Designing a minibinder against a DUF1642 domain-containing protein from Prevotellaceae

Target sequence: MDRNQAKEFYPFLQAFAEGKIIETRRKPTADNNGVTKDGWFEFNDWTEMKELEYWVNVDYRIKPGAKYRPFKDAEECWQEMLKHQPFGWVKFKDTESGYYMITIIAINVVGLNDTPFSYERVFDDYSFADGTPFGIKVE

Starting binder: MSEELEKKLEKLYELAKEFAKLIDEIEDPDDLSDEAIEAFKKITEAFKELNKDNNFNVIVYIRKGEVEIVLKEKR

All structures and binding outcomes here are computed, not measured.

The binder's Asp28, in a loop, has no steady target contact. What does changing aspartate 28 to glutamate do to predicted affinity? It leaves it about level, so the starting design remains the current lead. The longer side chain only grazes target Asn108.

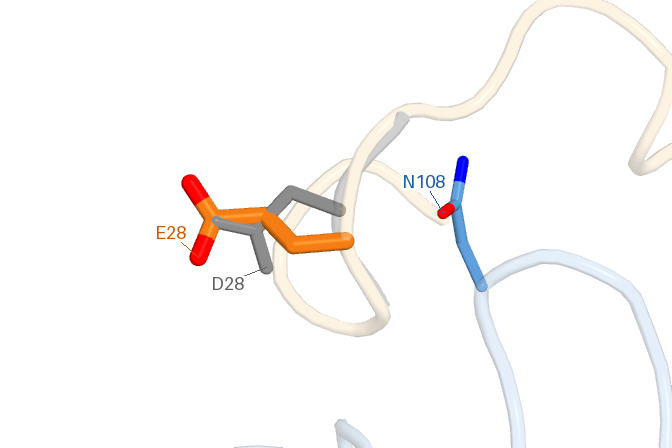
Aspartate 28 to glutamate near target Asn108, with the old side chain gray, the new one orange and target residues blue. Only one of the repeated predictions is pictured each time, with dashes for its possible hydrogen bonds; the text counts only contacts that most of the models share.

Thr44, in the binder's second helix, rests against target Asp114. Is the threonine 44 to leucine mutant predicted to hold on as well? No, less well, and it is dropped. No reliable bound arrangement emerges; a larger, oily side chain may suit this charged neighbor poorly.

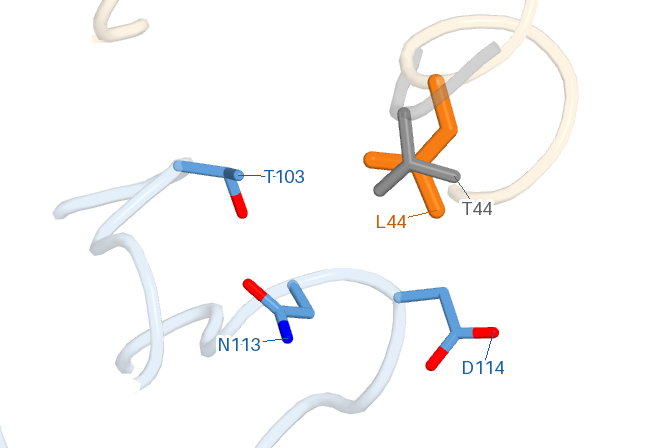
Threonine 44 to leucine, with target Thr103, Asn113 and Asp114.

Besides Thr44 on target Asp114, the binder has Ile62 hydrogen bonding backbone to backbone with target Ile105 and touching Ala106, and Val70 against target Trp78. Could threonine 44 to lysine, isoleucine 62 to phenylalanine and valine 70 to phenylalanine together boost binding? No, predicted binding falls, and the lead stands. The mutant's placement is uncertain. All three side chains grow, so crowding is possible.

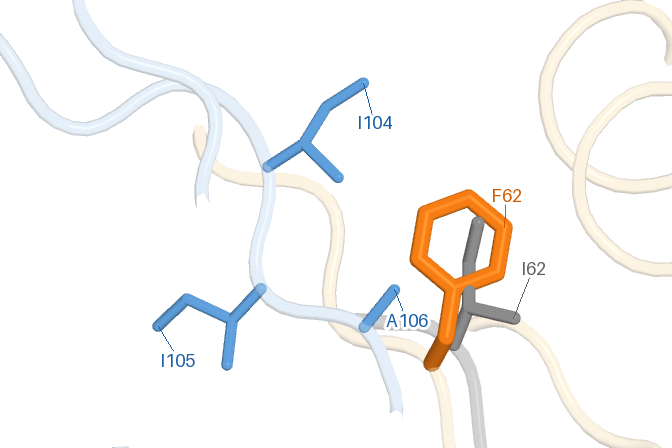
Isoleucine 62 to phenylalanine, with target Ile104, Ile105 and Ala106.

Tyr61, on the binder's first strand, contacts target Ala74, Trp78 and Ile105 and hydrogen bonds to Glu75. Would changing tyrosine 61 to leucine loosen the grip? No, the predicted grip tightens, making this the current lead. Leucine keeps only target Trp78 and Ile105, but the binder's Ile59 now also reaches Trp78. A compact hydrophobic side chain may let the strand settle better.

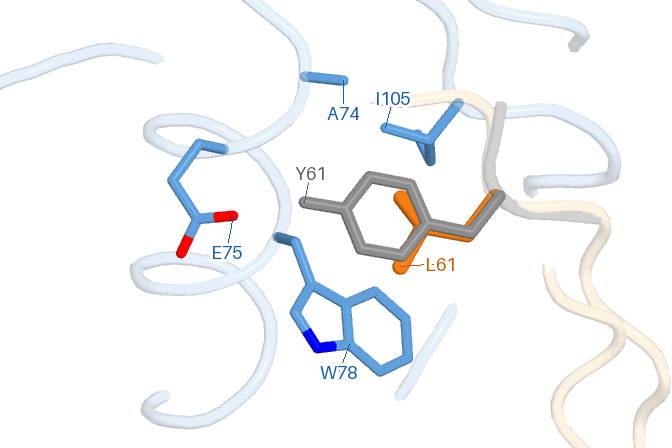
Tyrosine 61 to leucine, with target Ala74, Glu75, Trp78 and Ile105.

Ile23, in the binder's first helix, brushes target Ala106, Asn108 and Val109. How does isoleucine 23 to lysine affect predicted affinity? It lowers it, and is discarded. Lysine grazes only target Asn108, and the binder's Phe19 loses target Ile104. The charge probably disturbs a largely nonpolar corner.

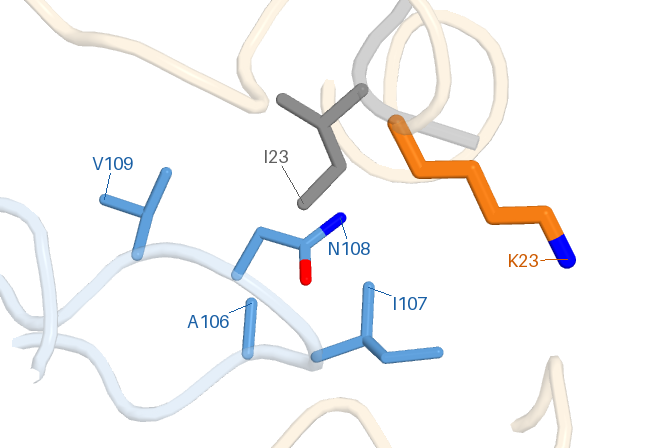
Isoleucine 23 to lysine, with target Ala106, Asn108 and Val109.

The binder's Thr44 touches target Asp114, Ile59 lies against target Trp78 and Phe87, and Arg63 forms a salt bridge with target Glu75. Does binding hold up with threonine 44 to tyrosine, isoleucine 59 to tryptophan and arginine 63 to histidine? No, it is predicted to be far weaker, and the lead stays. No dependable complex is modelled. Two bulky rings may not fit, though no single replacement can be blamed.

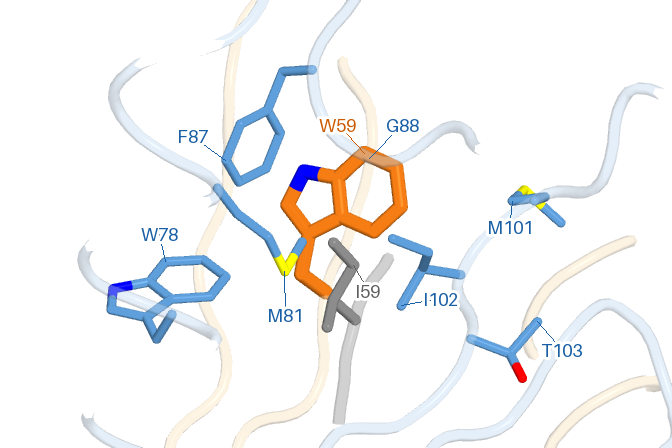
Isoleucine 59 to tryptophan, with target Trp78, Met81 and Phe87.

The binder's Phe40 covers target Ile104, Gly111 and Asp114 through Pro116; Leu61 meets target Trp78 and Ile105, and Ile62 target Ile105 and Ala106. Could phenylalanine 40 to asparagine, leucine 61 to phenylalanine and isoleucine 62 to alanine strengthen binding? No, predicted binding drops sharply, and none is kept. The complex is uncertain, but losing nonpolar surface at 40 and 62 is a plausible cause.

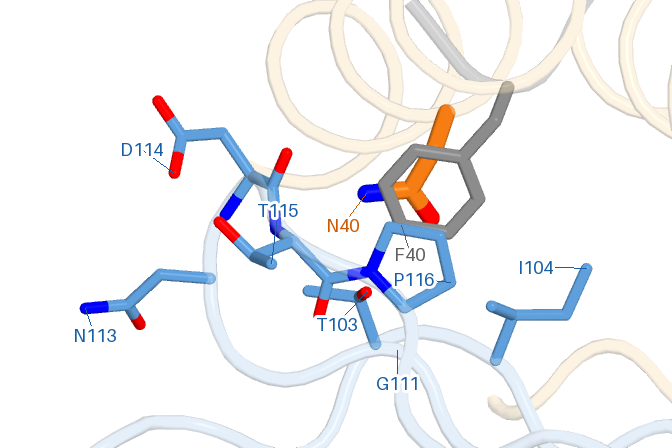
Phenylalanine 40 to asparagine, with target Ile104, Gly111, Asp114 and Pro116.

The binder's Asp30 has no steady partner, while Ile59 and Leu61 share target Trp78 and reach Phe87 and Ile105, respectively. Would aspartate 30 to lysine, isoleucine 59 to threonine and leucine 61 to lysine loosen the grip? Yes, greatly, by prediction, so the lead is unchanged. The mutant finds no convincing position, perhaps because polar groups now face a hydrophobic patch.

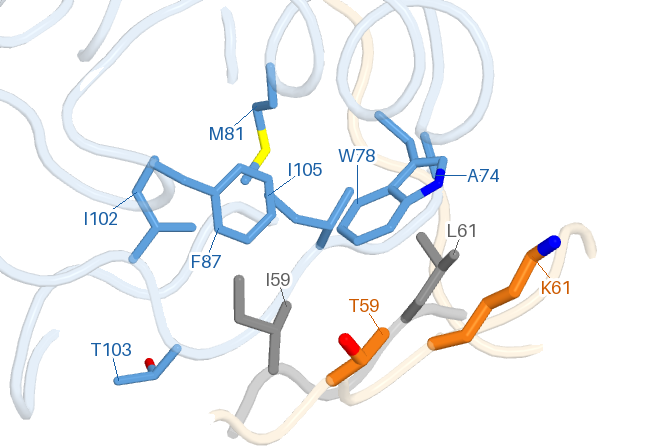
Isoleucine 59 to threonine and leucine 61 to lysine, laid onto the earlier design's pose, with target Trp78, Phe87 and Ile105.

Val70, on the binder's second strand, touches target Trp78. What does valine 70 to histidine do to predicted affinity? Very little, and it is not adopted here. Histidine also lies against that tryptophan, suggesting either shape serves, although the binder's Val60 loses target Ile104.

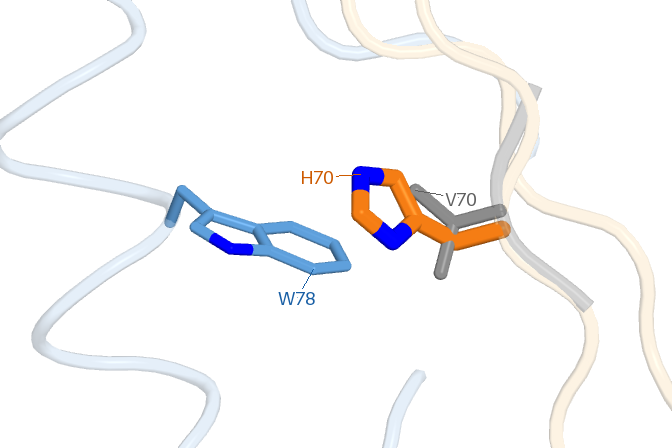
Valine 70 to histidine, with target Trp78.

The binder's Phe47 touches target Thr103, Asn57 skims target Phe87 and Trp89, and Val70 meets target Trp78. Does a mutant with phenylalanine 47 to asparagine, asparagine 57 to glutamine and valine 70 to histidine hold on as well? Yes, better in the prediction, and it becomes the current lead. Gln57 rests on target Phe87 and hydrogen bonds to the backbone of Phe87 and Gly88. Asn47 only grazes target Thr103, His70 keeps Trp78, and the binder's Phe19 and Val60 lose target Ile104. Glutamine's longer reach may help, but its effect is not isolated.

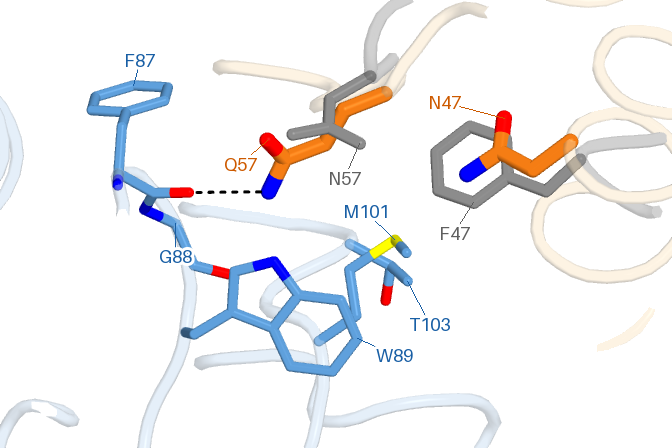
Asparagine 57 to glutamine and phenylalanine 47 to asparagine, with target Phe87, Gly88 and Thr103.

The binder's Glu27 brushes target Asn108, while Phe40 and Ile43 share target Ile104, with Phe40 also covering Gly111 and Asp114 through Pro116. Could glutamate 27 to isoleucine, phenylalanine 40 to methionine and isoleucine 43 to valine improve binding? No, predicted binding weakens, and they are set aside. Ile27 and Val43 keep the old contacts, but Met40 loses target Gly111 and Asp114, suggesting that a broad ring fills this site better.

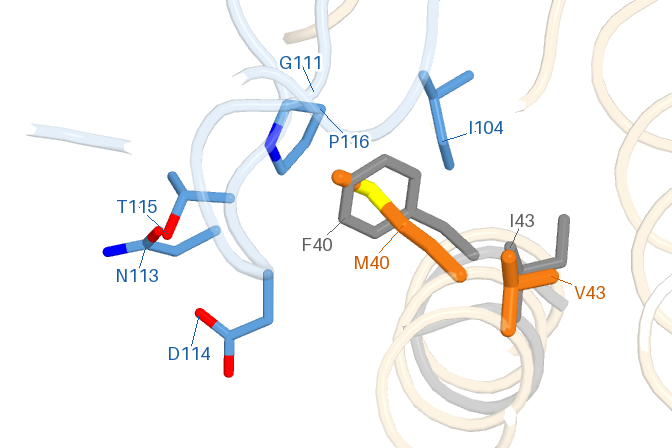
Phenylalanine 40 to methionine and isoleucine 43 to valine, with target Ile104, Gly111, Asp114 and Pro116.

Ala46, in the binder's second helix, makes no lasting target contact. Would alanine 46 to leucine loosen the grip? No, the predicted grip tightens, and this becomes the current lead. Leucine makes no lasting contact either, so the interface does not explain the gain; packing within the binder might.

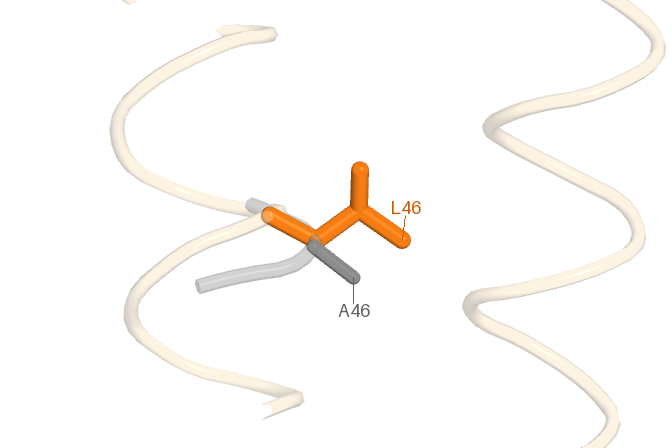
Alanine 46 to leucine, with no target residue close enough to draw.

The binder's Arg63 forms a salt bridge with target Glu75. How does arginine 63 to threonine change predicted affinity? Hardly at all, and arginine stays. Threonine touches target Ala74 and Glu75, so the charge pairing appears dispensable.

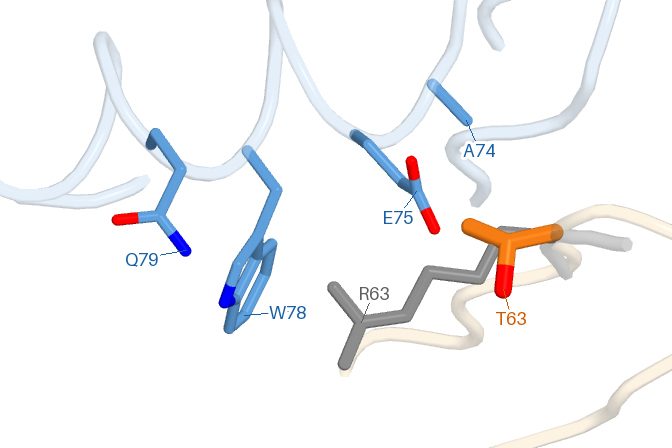
Arginine 63 to threonine, with target Ala74 and Glu75.

The binder's loop residue Leu32 rests on target Pro116, and Thr44 on target Asp114. Does binding hold up with leucine 32 to isoleucine and threonine 44 to serine? No, it is predicted to be much weaker, and both are dropped. Ser44 keeps its contact, but Ile32 merely brushes target Val109, and both it and the binder's Pro29 lose target Pro116. Altered branching may shift the loop, though serine could contribute.

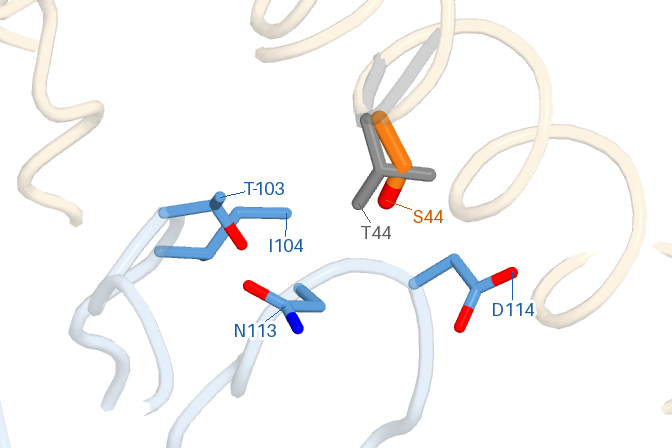
Threonine 44 to serine, with target Thr103, Asn113 and Asp114.

The binder's Pro29 contacts target Val109 and Pro116 through Ser118, Ile62 meets target Ile105 and Ala106, and Lys72 touches target Phe87. Could proline 29 to threonine, isoleucine 62 to phenylalanine and lysine 72 to glutamate boost binding? No, predicted binding falls steeply, and the lead stands. Thr29 loses target Pro116, although Phe62 adds target Ile104 and Glu72 adds target Trp78. A floppier loop or a charge beside aromatic rings might outweigh those additions.

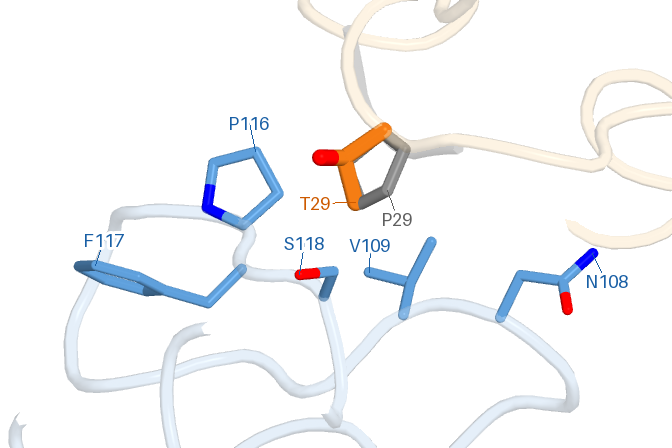
Proline 29 to threonine, with target Val109, Pro116, Phe117 and Ser118.

The binder's Asn51 touches target Met101, and Lys72 target Phe87. Would asparagine 51 to glutamate with lysine 72 to leucine loosen the grip? No, it is predicted to tighten, giving a new current lead. Both positions keep their partners, and the binder's Gln57 gains a hydrogen bond to target Trp89. Leucine plausibly suits an aromatic neighbor better than lysine, but the replacements are not tested separately.

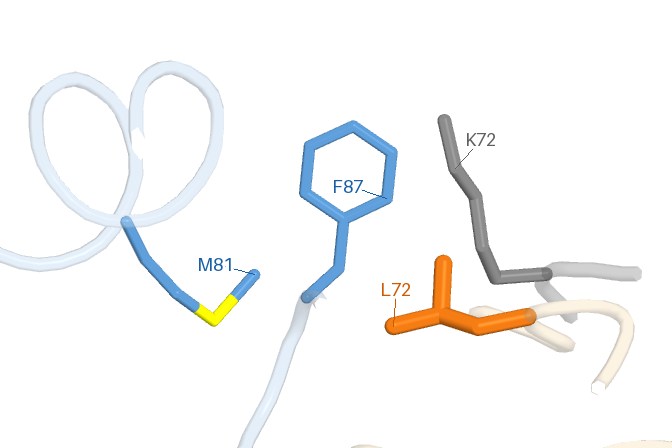
Lysine 72 to leucine, with target Met81 and Phe87.

The binder's Lys48 forms a salt bridge with target Asp114. What does lysine 48 to glutamate do to predicted affinity? It stays about the same, and lysine is retained. Glutamate has no steady contact, suggesting the bridge adds little.

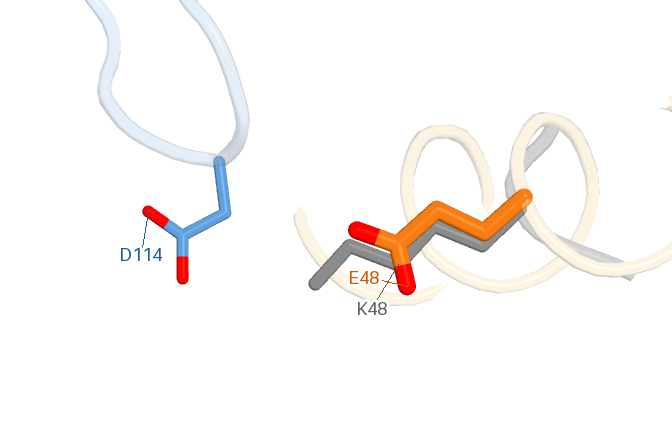
Lysine 48 to glutamate, with target Asp114.

The binder's Ile26 hydrogen bonds through its backbone to target Asn108, while Glu45 has no steady partner. Does binding hold up with isoleucine 26 to valine and glutamate 45 to lysine? Yes, about equally by prediction, so the lead stays. Valine keeps the bond, which needs no particular side chain, and Lys45 finds no partner.

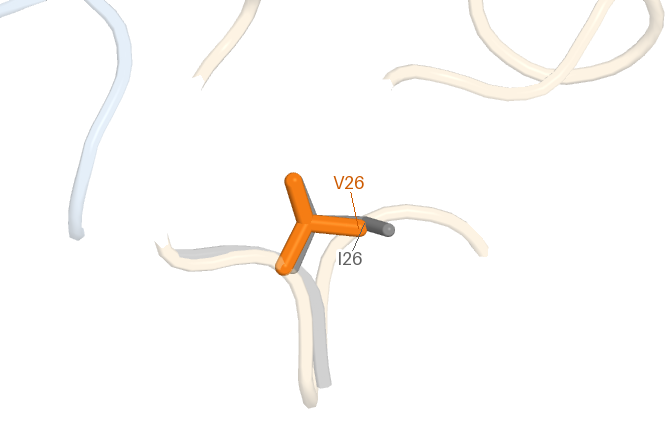
Isoleucine 26 to valine, with no target residue close enough to draw.

The best design carries Leu46, Asn47, Glu51, Gln57, Leu61, His70 and Leu72. It has a confidently modelled interface and is predicted to bind far better than the start.

Final binder: MSEELEKKLEKLYELAKEFAKLIDEIEDPDDLSDEAIEAFKKITELNKELEKDNNFQVIVLIRKGEVEIHLLEKR

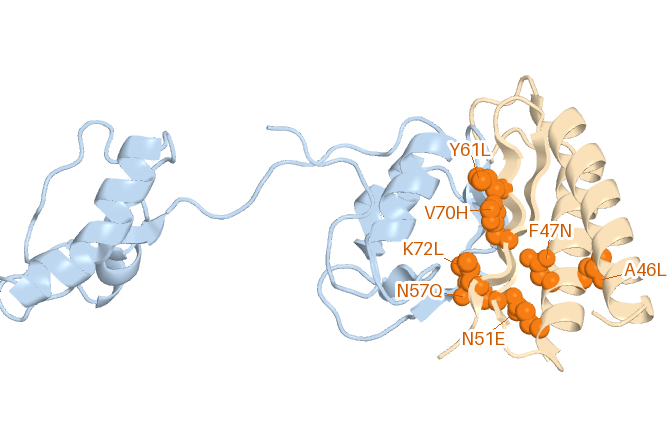
The final complex, with the target pale blue, the binder pale orange and side chains that differ from the start as orange spheres.

The predictions favor a binder strand whose Val60 and Ile62 pair with the target backbone at Thr103 and Ile105. Around it, they favor aliphatic side chains at binder positions 59, 61 and 72 against target Trp78, Ile105 and Phe87, and glutamine at 57 for hydrogen bonds to target Gly88 and Trp89. Elsewhere, the favored binder keeps Phe40 over target Ile104 and Pro116, Pro29 and Leu32 against that proline, Thr44 beside target Asp114, and leucine at 46.

The salt bridges from binder positions 48 and 63 each seem optional. The predictions argue against lysine at 23 and leucine at 44 and, less firmly because those replacements come in groups, against polar side chains at 40, 59 and 61, bulky rings at 59 and 62, and changes at 29 and 32.